A Nanobody Against a Luteibacter DUF2188 Domain

A glutamate projects from a helix of the DUF2188 domain-containing protein of Luteibacter, a negative charge on a face otherwise rich in small and nonpolar side chains. This helix was the site addressed by a 123-residue nanobody. No structure or outcome here was measured: all were computed, and each mutation was judged by how a model rated the predicted interface.

Target sequence: MNDAGRPFRIFIFYPGMNERVWRVLLPGGAKHLFPTEGRAVEFALASASSATAGRMRRVEVLKETLSGGWMVLARPAAQ

Starting nanobody: QVQLVETGGGLVQAGGSLRLSCVASGGTSSIVSMGWFRQAPGKERDFVAGILRSNGYAYYQDSVKGRFTISRDNAKNTVYLQMNSLKPEDTAVYYCKAARRVSGRIGSFYEVWGRGTLVTVSS

Predicted structure:
Amino acid sequence: MNDAGRPFRIFIFYPGMNERVWRVLLPGGAKHLFPTEGRAVEFALASASSATAGRMRRVEVLKETLSGGWMVLARPAAQ
Amino acid sequence: QVQLVETGGGLVQAGGSLRLSCVASGGTSSIVSMGWFRQAPGKERDFVAGILRSNGYAYYQDSVKGRFTISRDNAKNTVYLQMNSLKPEDTAVYYCKAARRVSGRIGSFYEVWGRGTLVTVSS
């Protein structure tokens, strides 16, 4: 199995036990902090949408839930 | 240069409805998403709803899910916010925001904001 079909992923982390901030992790390791879930989600979706069709793969946005699971917010487009 | 103009704000009683419109003009082909933020007196501007231009995926703040609906008309470069079952806590200045692609890199975008439209919900 090759990696040609694997999407780039943006992760939105639920705040840690002693923190009140939402974290968004972009491909390549860049981190961005937000005071609210809504701000973090909006940033992640805009970031995913800024990619062009060039050599970049489709982008998924994954949000951590309170229970520790993950929810997909934006899906890779079917080719 | 993208410019955003909001309309549709006003005074409404609790339980009522309003429909906001935001028209984008200028270099609109680079817009990748549009959405609504709101700011109540003494509070930070916060996200309400957004919609992706490419596929129409919509996302909502939890407190407005089921009451507000965002929609788009890409041919007119317009987004709408249908606000139903309004509550006094929905009172705020509502701002349209567009994310404009700068480069093809993930996360490389520029935000454009409208001037806002006031929504007042009385009890």
């Amino acid at each position: 199995m090759n990696d040609a079909g694997r999407p780039f992923r943006i992760f939105i982390f639920y705040p840690g036990m002693n923190e009140r901030v939402w974290r968004v992790l972009l491909p390549g390791g860049a981190k961005h902090l937000f005071p609210t879930e809504g701000r973090a989600v909006e940033f992640a979706l805009a970031s995913a949408s800024s990619a062009t069709a060039g050599r970049m793969r489709r982008v998924e946005v994954l949000k951590e839930t309170l229970s520790g699971g993950w929810m997909v917010l934006a899906r890779p487009a079917a080719q | 240069q993208v410019q955003l103009v909001e309309t549709g704000g006003g005074l409404v009683q609790a339980g009522g409805s309003l429909r906001l419109s935001c028209v984008a003009s200028g270099g609109t082909s680079s817009i990748v998403s549009m959405g609504w933020f709101r700011q109540a007196p003494g509070k930070e501007r916060d996200f309400v709803a957004g919609i992706l231009r490419s596929n129409g995926y919509a996302y909502y703040q939890d407190s407005v899910k089921g009451r507000f609906t965002i929609s788009r008309d890409n041919a007119k470069n317009t987004v709408y916010l249908q606000m139903n079952s309004l509550k006094p806590e929905d009172t705020a200045v509502y701002y349209c925001k567009a994310a404009r692609r700068v480069s093809g890199r993930i996360g490389s975008f520029y935000e454009v904001w409208g001037r806002g439209t006031l929504v007042t919900v009385s009890s």

Both chains are numbered sequentially, without an antibody numbering scheme, and all mutations were in the binder. Initially, binder K97 formed a salt bridge with that glutamate, target E42. CDR2 lay against target L45, while CDR3 reached target F43, A46, S47 and S50. The starting nanobody served as the first working design.

1. Y57H with Y59F, both in CDR2, reduced predicted binding. Binder Y57 had packed against target L45 and L73 and hydrogen-bonded to the L73 backbone. Binder Y59 had covered target V41 and L45 and hydrogen-bonded to E37. Removing both hydroxyls may have cost polar anchors, but the mutant could not be placed reliably and was set aside.

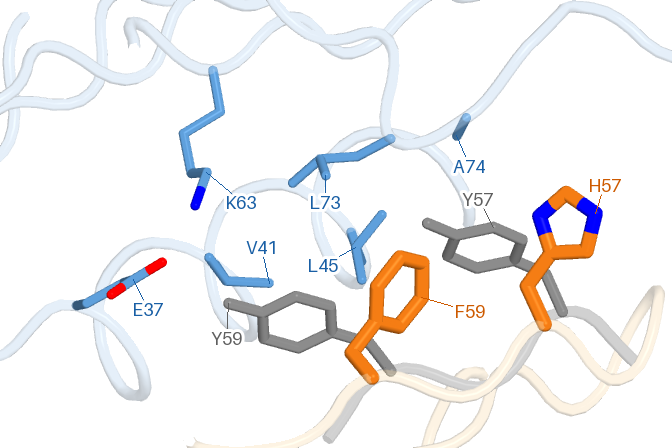
Y57H and Y59F near target E37, V41, L45 and L73, with old side chains in gray, new ones in orange and target residues in blue. Here and below, any dashes link polar atoms that lie close in one sampled model; the discussion ignores those that don't recur across predictions.

2. S54N with Y59F gave a much poorer predicted binder. Binder S54, also in CDR2, had made no consistent contact, and phenylalanine at 59 again lacked the hydroxyl that could bond to target E37. That shared loss was a plausible cause, although the binding mode was too uncertain to confirm it.

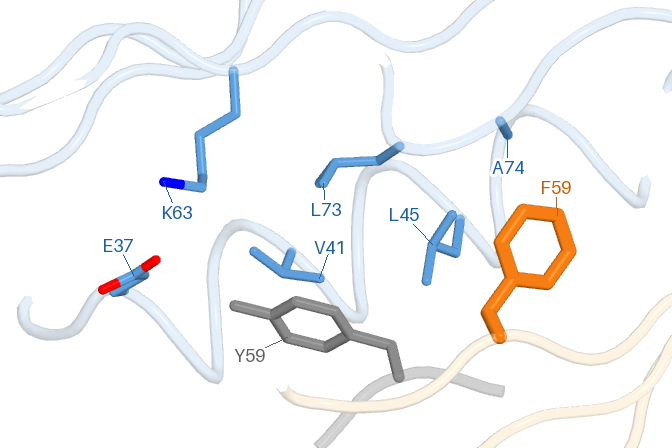
Y59F beside target E37, V41 and L45.

3. G107V with F109S, in CDR3, came out behind in the prediction. The backbone of binder G107 had hydrogen-bonded to target S47 and S50, and binder F109 had rested on target F43, A46 and S47. No dependable structure emerged, but valine could have crowded the close backbone approach, and serine could not replace the ring's nonpolar surface.

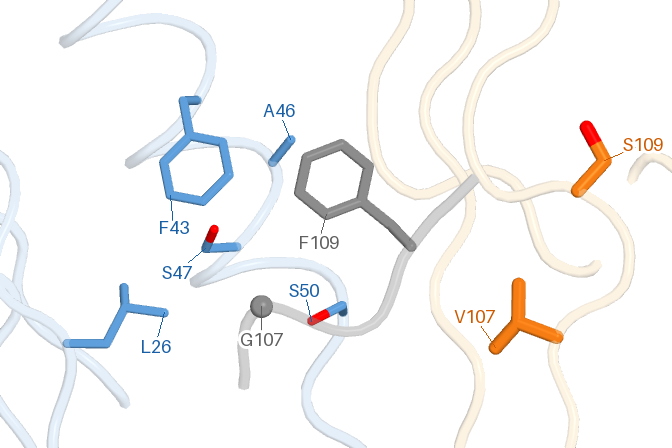
G107V and F109S, laid onto the earlier design's pose, near target F43, A46, S47 and S50.

4. Y57H with A99L improved predicted binding. In CDR3, binder A99 had only grazed target A46, whereas the longer leucine packed against target E42. Binder H57 kept the contact with target L45 but gave up L73. Elsewhere, binder V32 moved from target S49 to A46, binder L52 and S54 engaged S49, and hydrogen bonds from binder D46 to target T36 and binder R101 to target S50 disappeared. Better filling around E42 may have helped, though neither mutation was tested alone. This mutant became the working design.

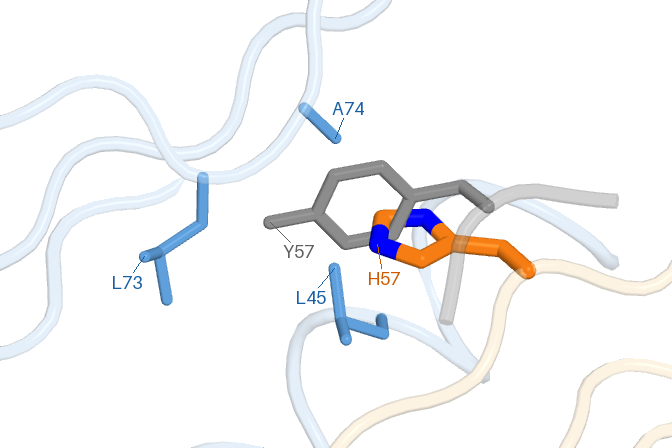
Y57H beside target L45, L73 and A74.

5. S33M with Y59K was expected to reduce affinity sharply. Binder S33, in CDR1, had sat at the edge of contact with target E42 and A46, and binder Y59 now lay across target V41, E42 and L45. Methionine may have been too bulky, and lysine a poor substitute for a flat ring despite the nearby negative charge. The new contacts could not be resolved.

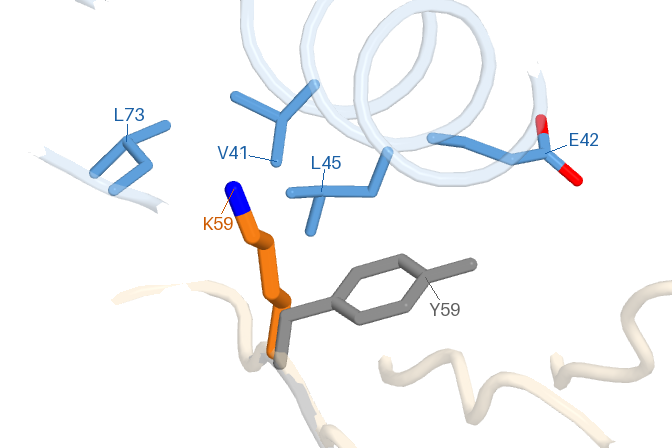
Y59K, laid onto the earlier design's pose, near target V41, E42 and L45.

6. With Y59D and I106D, predicted binding fell steeply. Binder I106, in CDR3, had nestled among target L26, P27, S47 and M56. The model found no convincing arrangement for the mutant. Both aspartates put charge where nonpolar packing had been, and the one at 59 may also have been repelled by target E42.

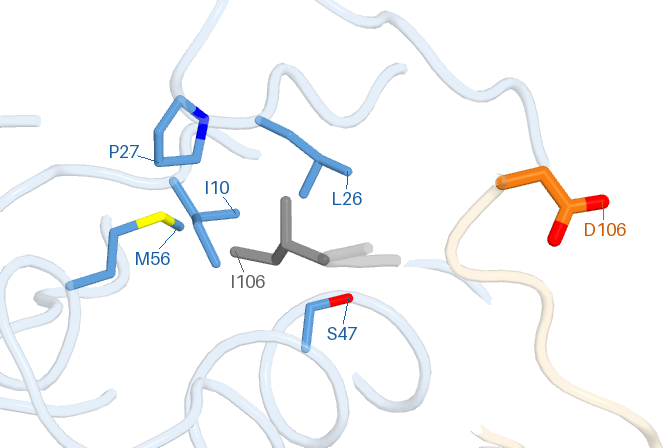
I106D, laid onto the earlier design's pose, among target L26, P27, S47 and M56.

7. S33A with F109L came out far behind in the prediction. Binder F109 had spanned target F43, A46, S47 and S50, but leucine reached only F43 and A46. Binder A33 merely brushed target A46, and binder V32 lost its packing there. The reduced coverage suggested that position 109 needed a ring's breadth as well as hydrophobicity, although S33A may have contributed.

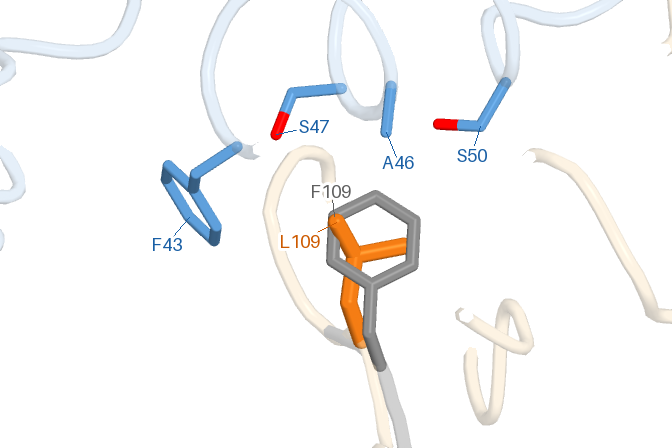
F109L against target F43, A46, S47 and S50.

8. G107E with F109A greatly reduced predicted binding. Binder G107 had lain just within reach of target L26, H32, F43 and S47, mostly uncharged and partly nonpolar surroundings for a glutamate. Alanine at 109 meanwhile removed the ring from the helix. Either change could explain the result, and the mutant's placement remained uncertain.

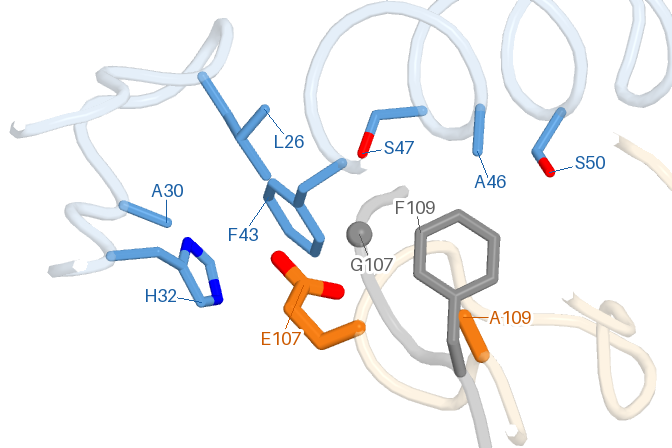
G107E and F109A near target L26, H32, F43, A46, S47 and S50.

9. S54G with G107R was also a much poorer predicted binder, with no trustworthy geometry. Glycine at 54 removed the side chain that had hydrogen-bonded to target S49, and arginine at 107 introduced bulk near target L26 and F43. Since nonpolar, acidic and basic replacements of G107 had all accompanied losses, limited space seemed a likelier problem than charge.

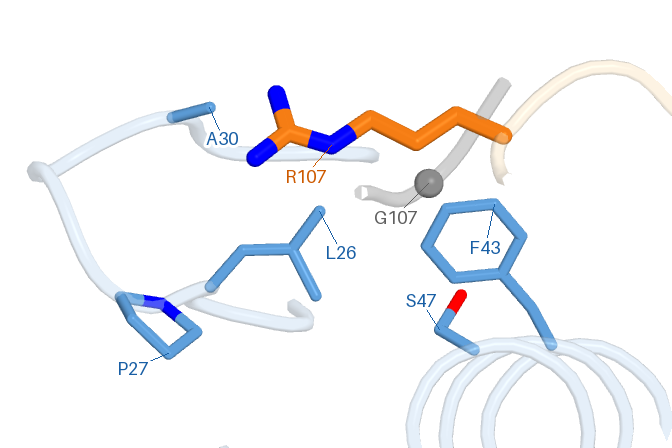
G107R near target L26, P27, F43 and S47.

10. H57Y with R101L lowered predicted affinity. The restored tyrosine packed against target L45, as histidine had, without recovering its hydrogen bond to L73. In CDR3, binder L101 packed against target S50, which the arginine had scarcely reached, while framework F37 lost contact with target E42. The new packing may not have offset that loss, and the working design stood.

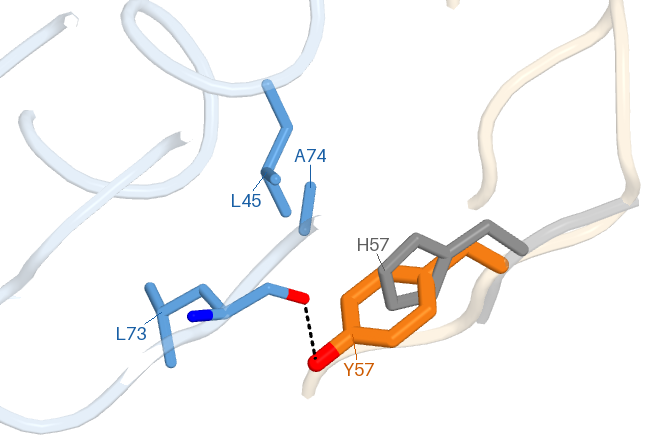
H57Y beside target L45, L73 and A74.

11. S54N with Y59F, now on the background of Y57H and A99L, came out ahead in the prediction. Binder N54 preserved the hydrogen bond to target S49, and binder F59 preserved the packing on target V41, E42 and L45, so the contacts did not explain the gain. The contrast with mutant 2 suggested that context mattered: Y59 had since lost its bond to target E37, perhaps making the hydroxyl dispensable. Both mutations entered the working design.

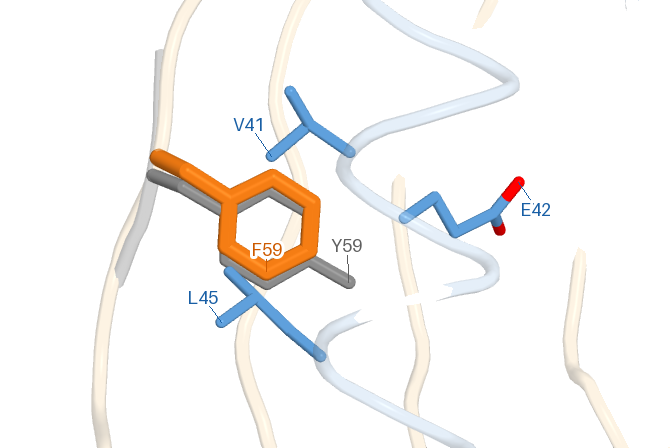
Y59F against target V41, E42 and L45.

12. S33Y with H57V gave a large drop in predicted binding. Binder Y33 packed against target E42, but the short valine at 57 hardly reached target L45 or L73. Binder I106 also lost target P27, and binder E111 lost a salt bridge with target R39. The added bulk at 33 may have displaced the binder while valine left L45 less covered.

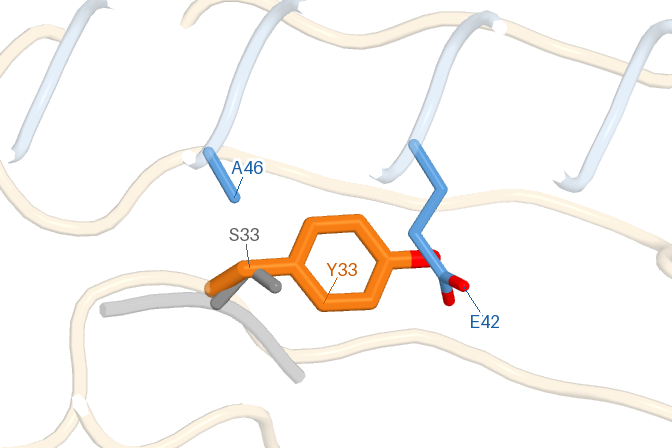
S33Y beside target E42 and A46.

13. R100P with Y110S, both in CDR3, was expected to enhance affinity. Neither position made a consistent target contact before or after. Binder F59 lost target V41 and binder E111 lost its salt bridge with target R39, while binder D62 no longer lay near the like-charged target E37. Proline may have restrained the loop favorably, or repulsion may have eased, but the contacts gave no clear explanation. The pair was carried forward.

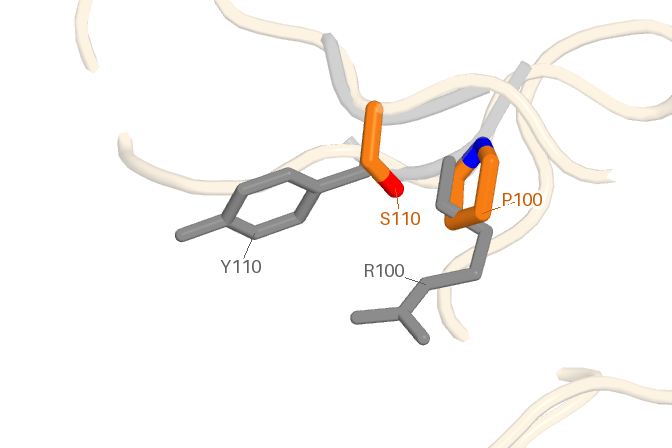
R100P and Y110S, with no target residue close enough to be drawn.

14. H57V with E111D left predicted binding much reduced. Binder H57 had packed against target L45, and binder E111, in CDR3, had only skirted target R39. Both replacements shortened the reach of a side chain. No reliable complex was obtained, but this second loss involving V57 was consistent with a preference for a ring beside L45.

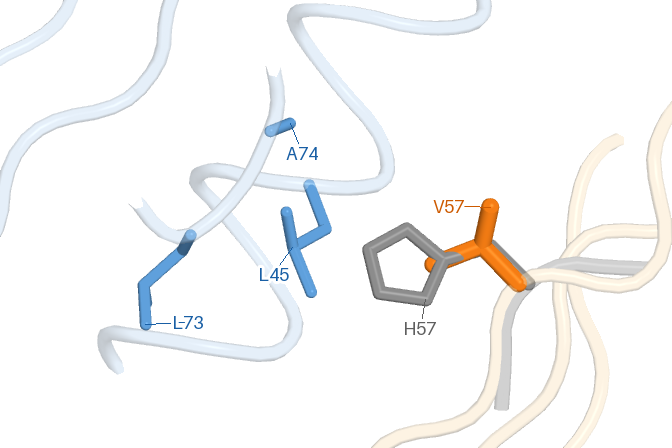
H57V, laid onto the earlier design's pose, near target L45, L73 and A74.

15. V32I with K97R made a far poorer predicted binder. In CDR1, isoleucine contacted target A46 and S50 just as valine had. Binder R97 kept the salt bridge to target E42 but lost the lysine's packing against it, and binder F37 lost E42 as well. Binder S33 gained a hydrogen bond to E42, and binder E111 regained its salt bridge with target R39. Close packing around E42 apparently counted for more than these extra polar contacts.

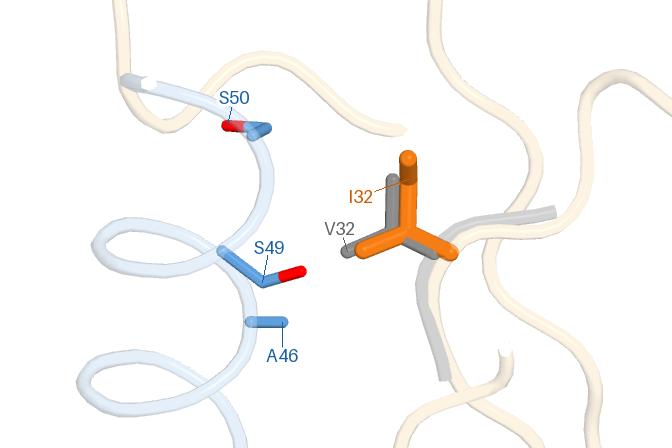
V32I beside target A46, S49 and S50.

16. S33D with G107L was expected to weaken binding greatly. Aspartate put a negative charge where binder S33 had approached target E42, and leucine added bulk where binder G107 had approached target L26, F43 and S47. Repulsion and crowding were both plausible, though the model settled on no clear binding mode.

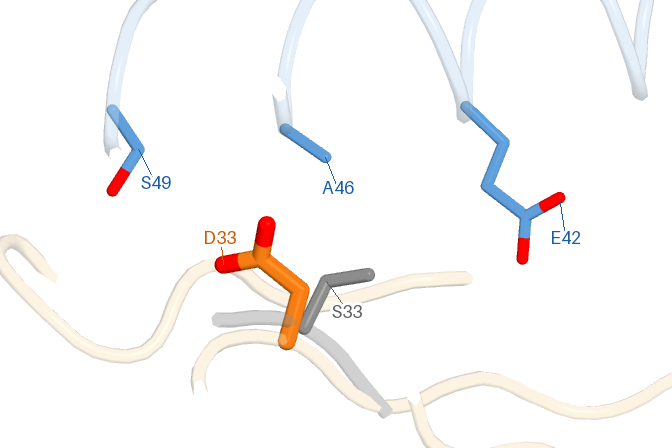
S33D, laid onto the earlier design's pose, near target E42, A46 and S49.

17. R101G with F109L fell far behind in the prediction. Binder R101 had made only marginal contact with target S50, but glycine could have loosened CDR3. Leucine again replaced the ring that covered target F43, A46, S47 and S50. The new contacts were undetermined, but the outcome echoed mutant 7.

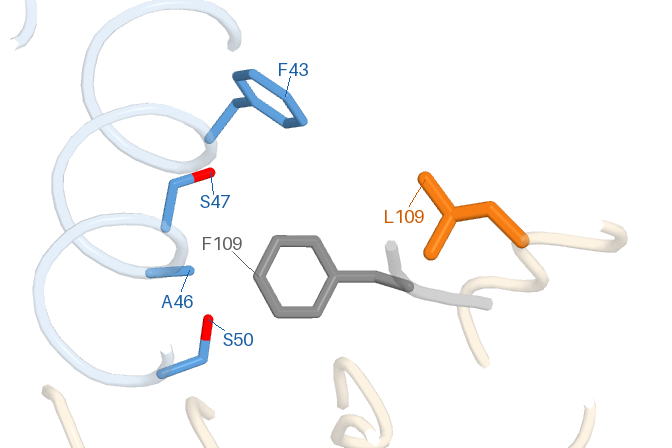
F109L, laid onto the earlier design's pose, near target F43, A46, S47 and S50.

The best design was mutant 13, carrying S54N, Y57H, Y59F, A99L, R100P and Y110S. It was a far better predicted binder than the starting nanobody, although confidence in its interface was only moderate.

Final nanobody: QVQLVETGGGLVQAGGSLRLSCVASGGTSSIVSMGWFRQAPGKERDFVAGILRNNGHAFYQDSVKGRFTISRDNAKNTVYLQMNSLKPEDTAVYYCKALPRVSGRIGSFSEVWGRGTLVTVSS

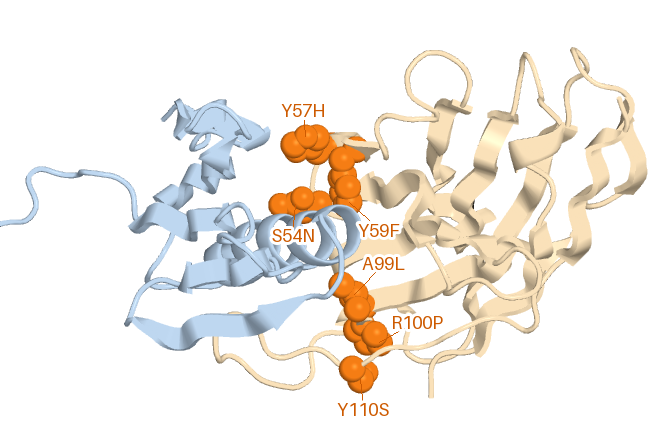
The final complex, with the target in pale blue, the binder in pale orange and side chains that differ from the start as orange spheres.

Because mutations came in pairs, the preferences of single positions remained inferences. The predictions favored a salt bridge from binder K97 to target E42, surrounded by packing from binder F37, F59 and L99. Target L45 was best covered by binder L52 and rings at 57 and 59, with a small polar side chain at 54 bonding to target S49. Binder V32 lay against target A46 and S50, a broad aromatic at 109 spanned F43 to S50 along the helix face, and the nonpolar binder I106 reached target L26 and P27.

The predictions disfavored replacing binder S33 or G107, shrinking F109, putting valine at 57, introducing charge at 59 or 106, and enlarging V32 and K97 together. Overall, they favored close, largely nonpolar coverage of the helix around one well-packed salt bridge.